Designing a minibinder against a Bacteroides ribosomal-protein-alanine acetyltransferase

The target is a ribosomal-protein-alanine acetyltransferase from Bacteroides, or possibly one domain of it. The binding site spans a helix, a pair of strands and nearby loops.

Target sequence: MLHIEKVEKSSEFILESVSKLISQLTSGDVYFTKSDFDNIISSECSNLYLLYNDDIIVGMFTLAHYITPTGKKYWLEDVVISEDMRGQSLGKRMVEEAIRIVSKDGKSKLMLTSKPSRIVANKLYQSVGFQKKETNVYKMDFDK

Starting minibinder, 79 residues: MLKARAMPSPGKPKRVALTPLKDPEGNEFVWALVELENGKVYAFSLPLAEELKGKSPAERMKILKEAAKEAKELARKAQ

The target's helix presents Phe13, Ile14, Glu16 and Lys20. Beside it runs the stretch from Tyr52 to Val58, and a loop contributes Asp84 through Gln88. The binder meets this surface mainly with its first two strands and second helix. All structures and outcomes here are predictions, and none has been checked by experiment.

Each candidate is made from, and compared with, the best design so far, called the template.

1. L21E+M61W sends computed binding sharply up. On the binder's first strand, Leu21 only grazes target Lys20, whereas Glu21 forms a salt bridge with it. On the second helix, Trp61 keeps methionine's packing against target Asn53 and Met85 and also reaches Ile56 and Val58. Charge pairing and broader hydrophobic cover plausibly outweigh the loss of binder Lys65's polar contacts, though neither edit can be credited separately. This becomes the template.

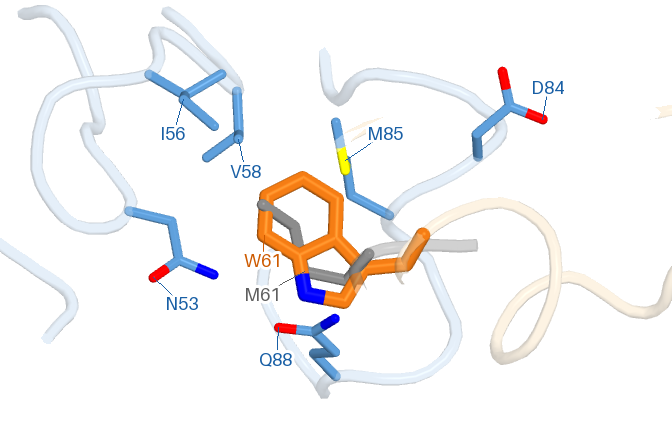
M61W near target Asn53, Ile56, Val58 and Met85, with the old side chain gray, the new one orange and target residues blue. The close-ups each come from a single predicted structure, whose polar contacts are dashed; a bond that most other predictions lack is treated as absent in the text.

2. T19Q+V41W underperforms in silico. Binder Gln19 packs more closely on target Lys20 than threonine does and hydrogen bonds to Gln24. On the third strand, Trp41 lies against target Glu16 in place of valine's contacts with Glu12 and Phe13, and binder Ala17 also loses Phe13. Poorer packing around that ring may be the cost. Neither edit is kept.

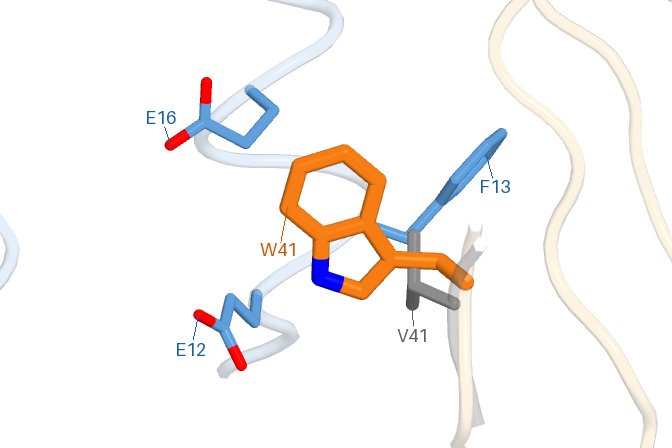
V41W beside target Glu12, Phe13 and Glu16.

3. With P20R, computed binding goes up. Proline on the first strand merely rests against target Asp84, while arginine forms a salt bridge with it. A positive side chain suits this acidic loop, which probably explains the gain, along with added packing of binder Glu21 on target Lys20 and binder Leu64 on target Met85. Arg20 joins the template.

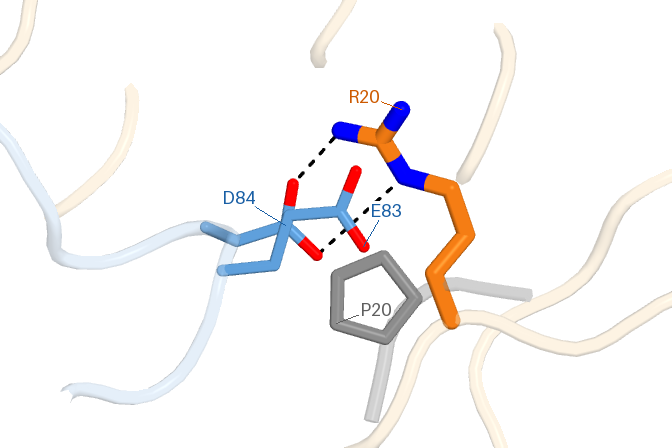
P20R with target Glu83 and Asp84.

4. T19S+W31Y+L48Y outperforms the template in silico. On the second strand, Tyr31 preserves tryptophan's packing on target Lys20 and adds packing and a hydrogen bond to Glu16, a natural partner for a hydroxyl. Binder Ser19 touches Lys20 less than threonine does, and position 48, in the first helix, has no lasting target contact as either residue. Tyr31 offers the most visible explanation, but it is not tested alone. All three edits carry forward.

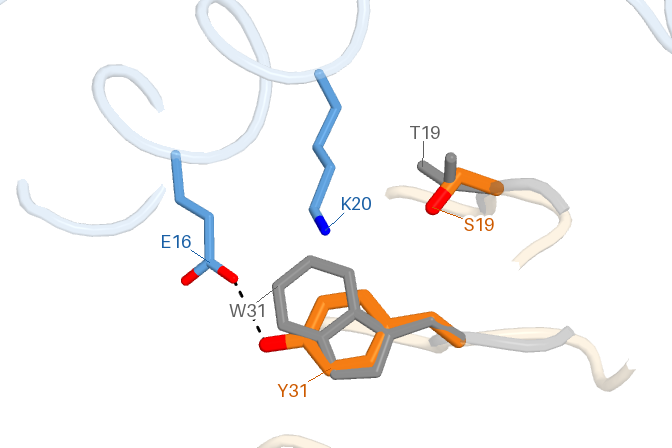
W31Y and T19S near target Glu16 and Lys20.

5. E21D leaves computed binding about level. Binder Asp21 keeps the salt bridge to target Lys20 but lacks glutamate's packing against it, suggesting that charge matters more here than length. The template retains Glu21.

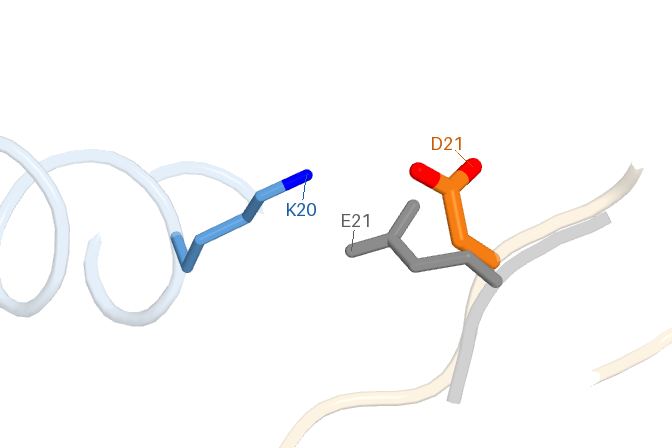
E21D next to target Lys20.

6. R15F brings computed binding down. Arg15, on the first strand, lies against target Phe13, Ile14 and Tyr52 and hydrogen bonds to Tyr52. Phenylalanine keeps both aromatic neighbors and touches target Asp55, but loses Ile14 and the hydrogen bond. Binder Glu35 also loses its bond to target Ser11. The spot seems to favor a long side chain with a polar tip, and Arg15 stays.

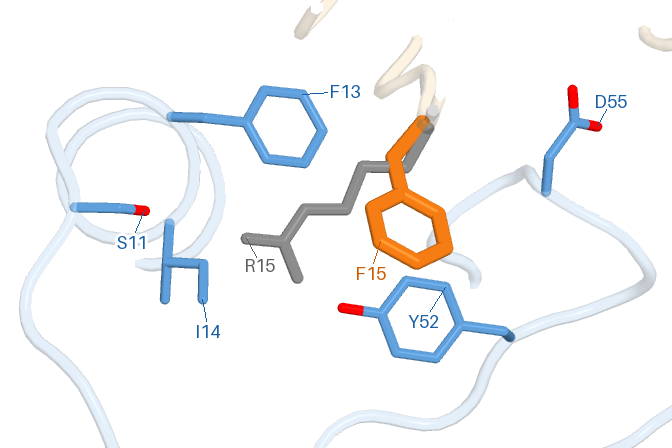
R15F among target Ser11, Phe13, Ile14, Tyr52 and Asp55.

7. V34M+K65F underperforms by a wide margin in silico. In the template, binder Val34 only brushes target Phe13, and binder Lys65 only brushes target Ile56. The candidate cannot be placed reliably on the target, and such light contacts do not explain why. It is set aside.

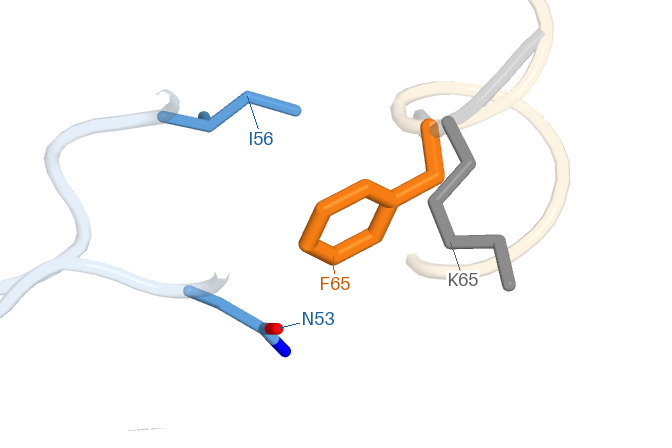
K65F with target Asn53 and Ile56.

8. For R15K+A17L+K72F, computed binding goes far down, and no dependable bound arrangement emerges. The edits replace binder Arg15, the small Ala17 that sits against target Phe13, and Lys72, which forms a salt bridge with target Asp55. Crowding near Phe13 and a lost charge pair could both contribute, but their shares are unknown. The template is unchanged.

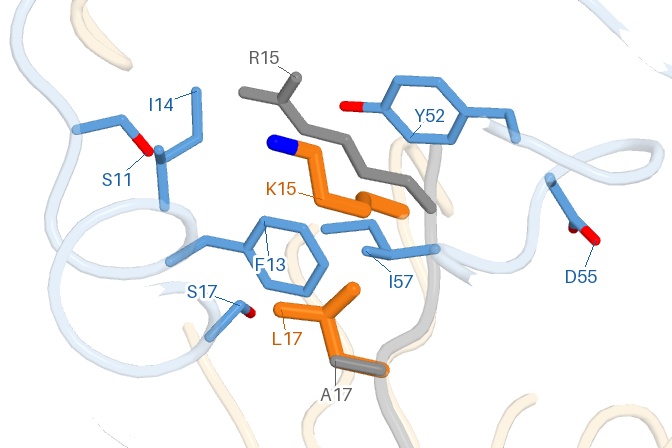
R15K and A17L, overlaid on the template's pose, near target Phe13, Ile14, Ser17 and Tyr52.

9. A58L performs about like the template in silico. Alanine and leucine at this second-helix position both just skim target Gln88, so the extra hydrophobic bulk apparently finds little to cover. Ala58 remains.

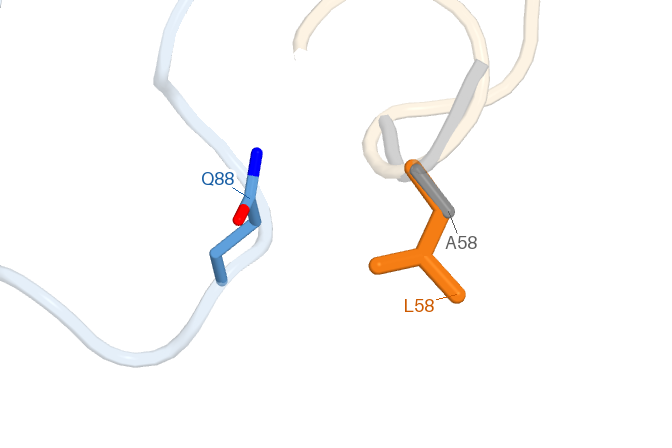
A58L beside target Gln88.

10. After R60K, computed binding is essentially unchanged. Binder Arg60, on the second helix, hydrogen bonds to the backbone of target Asp84, whereas lysine packs against that residue and pairs with its charge. One interaction appears to compensate for the other. The template keeps arginine.

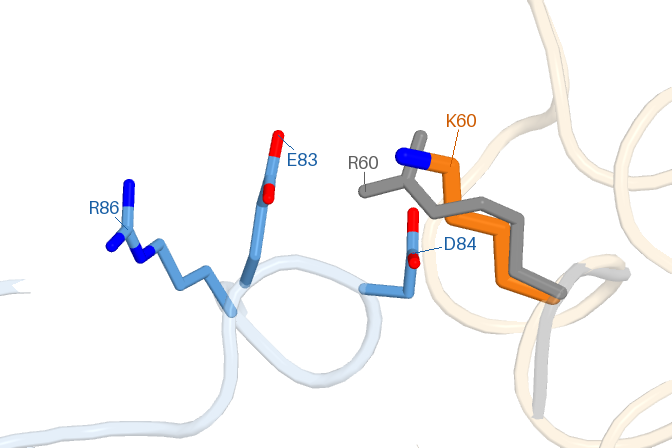
R60K near target Glu83, Asp84 and Arg86.

11. V34T makes no appreciable difference to computed binding. Valine and threonine have similar branched shapes that suit a strand, and at this second-strand position both make only glancing contact with target Phe13. The added hydroxyl seems tolerated, but the edit is not adopted.

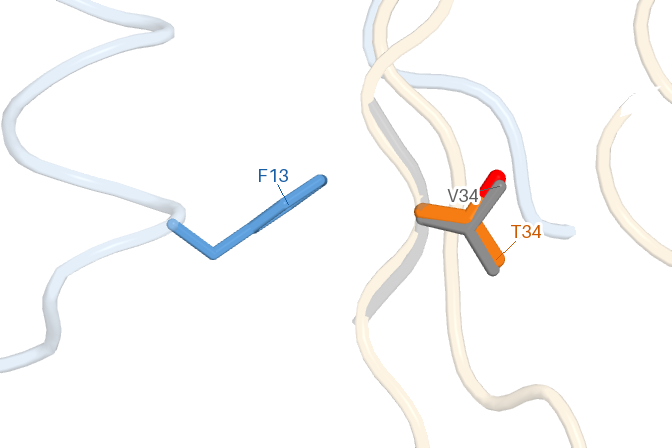
V34T with target Phe13.

12. K14N+L18N+R60Q drives computed binding steeply down, leaving the binder's placement uncertain. In the template, Lys14 lightly touches target Asp55, Leu18 lightly touches target Ile56 and Ser82, and Arg60 bonds to the backbone of target Asp84. Removing two positive charges near acidic residues may hurt, as may making the first strand less hydrophobic. None of the edits is isolated, and none is kept.

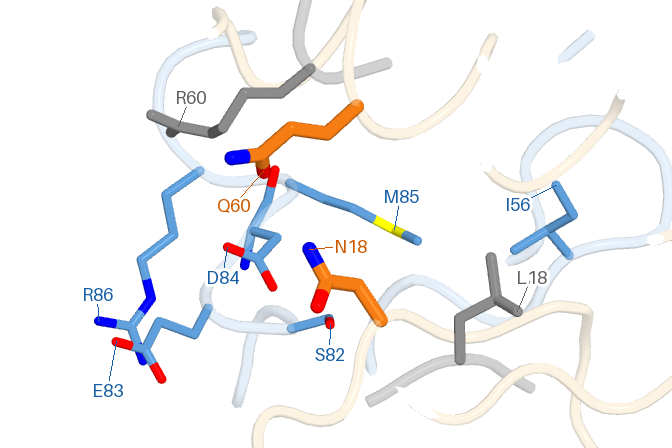
R60Q and L18N, overlaid on the template's pose, near target Ile56, Ser82, Asp84 and Met85.

13. L33K underperforms in silico. Leu33, on the second strand, packs against target Phe13 and Glu16. Lysine still touches Phe13 and gains a salt bridge with Glu16, while binder Tyr31 loses its packing on target Lys20. Even with new packing from binder Leu18 and Ser19, the charge pair may not repay the cost of partly burying a charge beside Phe13. Leucine stays.

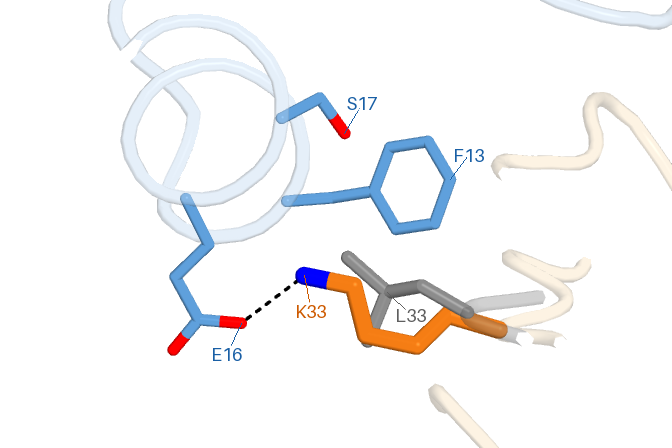
L33K beside target Phe13, Glu16 and Ser17.

14. With R15K+P57V, computed binding goes down. Binder Lys15 gains a salt bridge to target Glu5 but gives up the Ile14 packing and Tyr52 hydrogen bond, and binder Glu35 again loses target Ser11. In the second helix, Pro57 fits against target Gly87 and Gln88 with a backbone hydrogen bond to Gln88, whereas valine only grazes Arg86. Either set of losses could be responsible, and both edits are dropped.

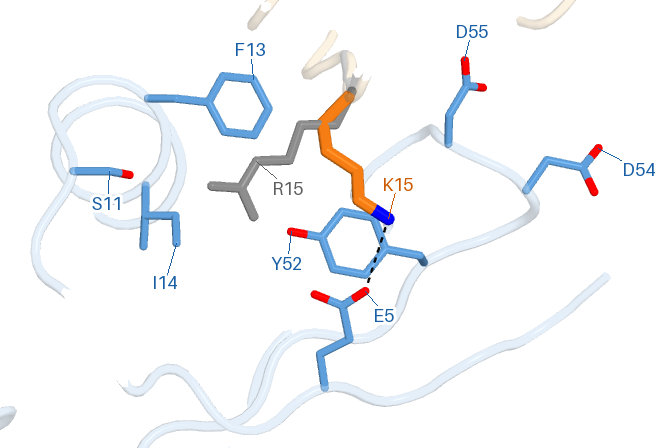
R15K among target Glu5, Phe13, Ile14 and Tyr52.

15. R15M+P57S underperforms heavily in silico. Binder Met15 behaves like phenylalanine, touching target Phe13, Tyr52 and Asp55 without the Ile14 packing or Tyr52 hydrogen bond. Binder Glu35's bond to target Ser11 also disappears. Ser57 preserves proline's contacts and adds a hydrogen bond to the backbone of target Gly87. The visible losses point toward position 15, but do not explain the size of the drop. The template stands.

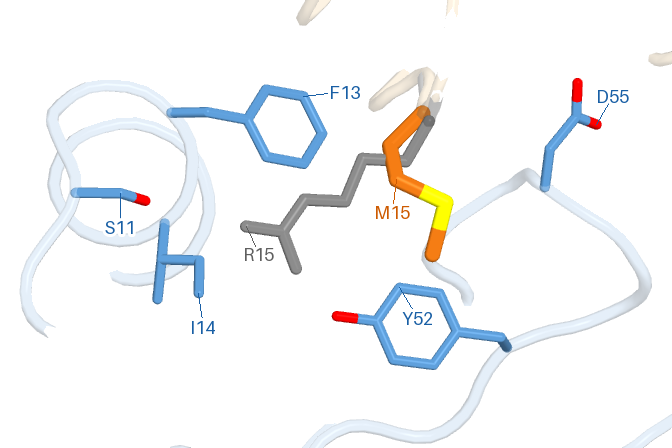
R15M with target Phe13, Ile14, Tyr52 and Asp55.

16. E35K+R60K+W61F takes computed binding down. Binder Lys35 stays against target Phe13 but lacks glutamate's hydrogen bond to Ser11, and the smaller Phe61 no longer reaches target Ile56. Binder Arg15 trades its Ile14 packing and Tyr52 bond for a salt bridge with target Glu5, and binder Pro57 loses packing on target Gln88. Since R60K alone is neutral and makes the same Asp84 contacts here, the other edits are likelier causes. None carries forward.

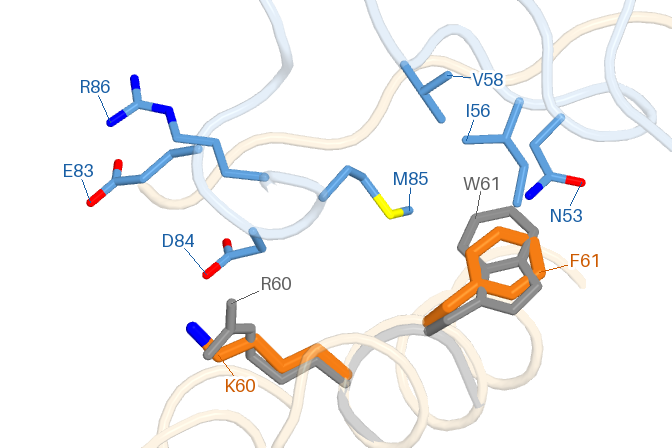
W61F and R60K near target Asn53, Ile56, Asp84 and Met85.

17. K14P+V16D+R20P sends computed binding far down, with no trustworthy pose. In the template, Lys14 brushes target Asp55, Val16 pairs backbone to backbone with target Asp55 and Ile57, and Arg20 forms its salt bridge with target Asp84. Proline lacks a backbone NH and aspartate is a poor strand former, so the pairing may be disrupted. R20P also reverses an earlier gain. The candidate is discarded.

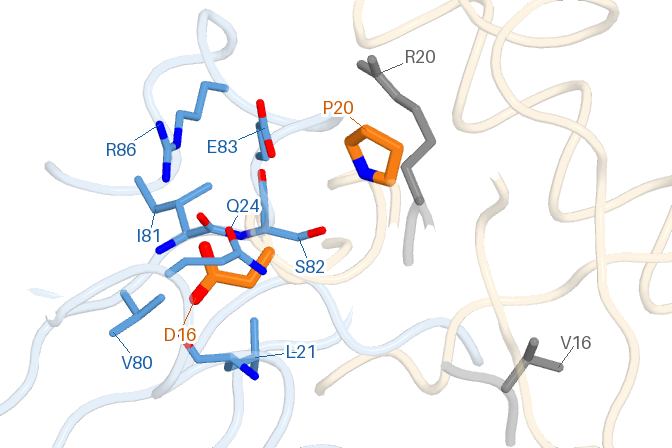
V16D and R20P, overlaid on the template's pose, with target Gln24, Ile81, Ser82 and Glu83.

The best design overall is candidate 4, carrying T19S+P20R+L21E+W31Y+L48Y+M61W. It far outperforms the starting binder in silico, and its interface is predicted with confidence.

Final sequence: MLKARAMPSPGKPKRVALSREKDPEGNEFVYALVELENGKVYAFSLPYAEELKGKSPAERWKILKEAAKEAKELARKAQ

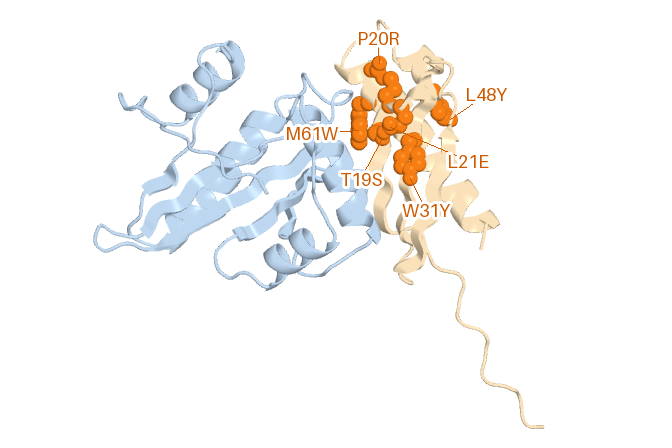
The final complex, with the target pale blue, the binder pale orange and side chains that differ from the start as orange spheres.

The predictions favor a binder whose first strand pairs with the target backbone through Val16, and whose Ala17, Leu33, Glu35 and Val41 surround target Phe13. Arginine is preferred at binder position 15, where it combines packing with a hydrogen bond to target Tyr52. Toward target Glu16 and Lys20, the best design uses tyrosine at 31 and an acid at 21, where either length serves.

On the other side, the predictions favor arginine at binder position 20 and arginine or lysine at 60, both facing target Asp84. The favored second helix also sets Pro57 against target Gly87 and Gln88, a large tryptophan at 61 over target Ile56 and Met85, and Lys72 opposite target Asp55.

They argue against replacing binder Arg15 or putting lysine at 33, even when a new salt bridge appears. More tentatively, since the evidence comes from combined edits, they disfavor extra bulk at 17 or 41, a smaller ring at 61, removal of positive charges facing the target's aspartates, and strand-breaking residues around Val16.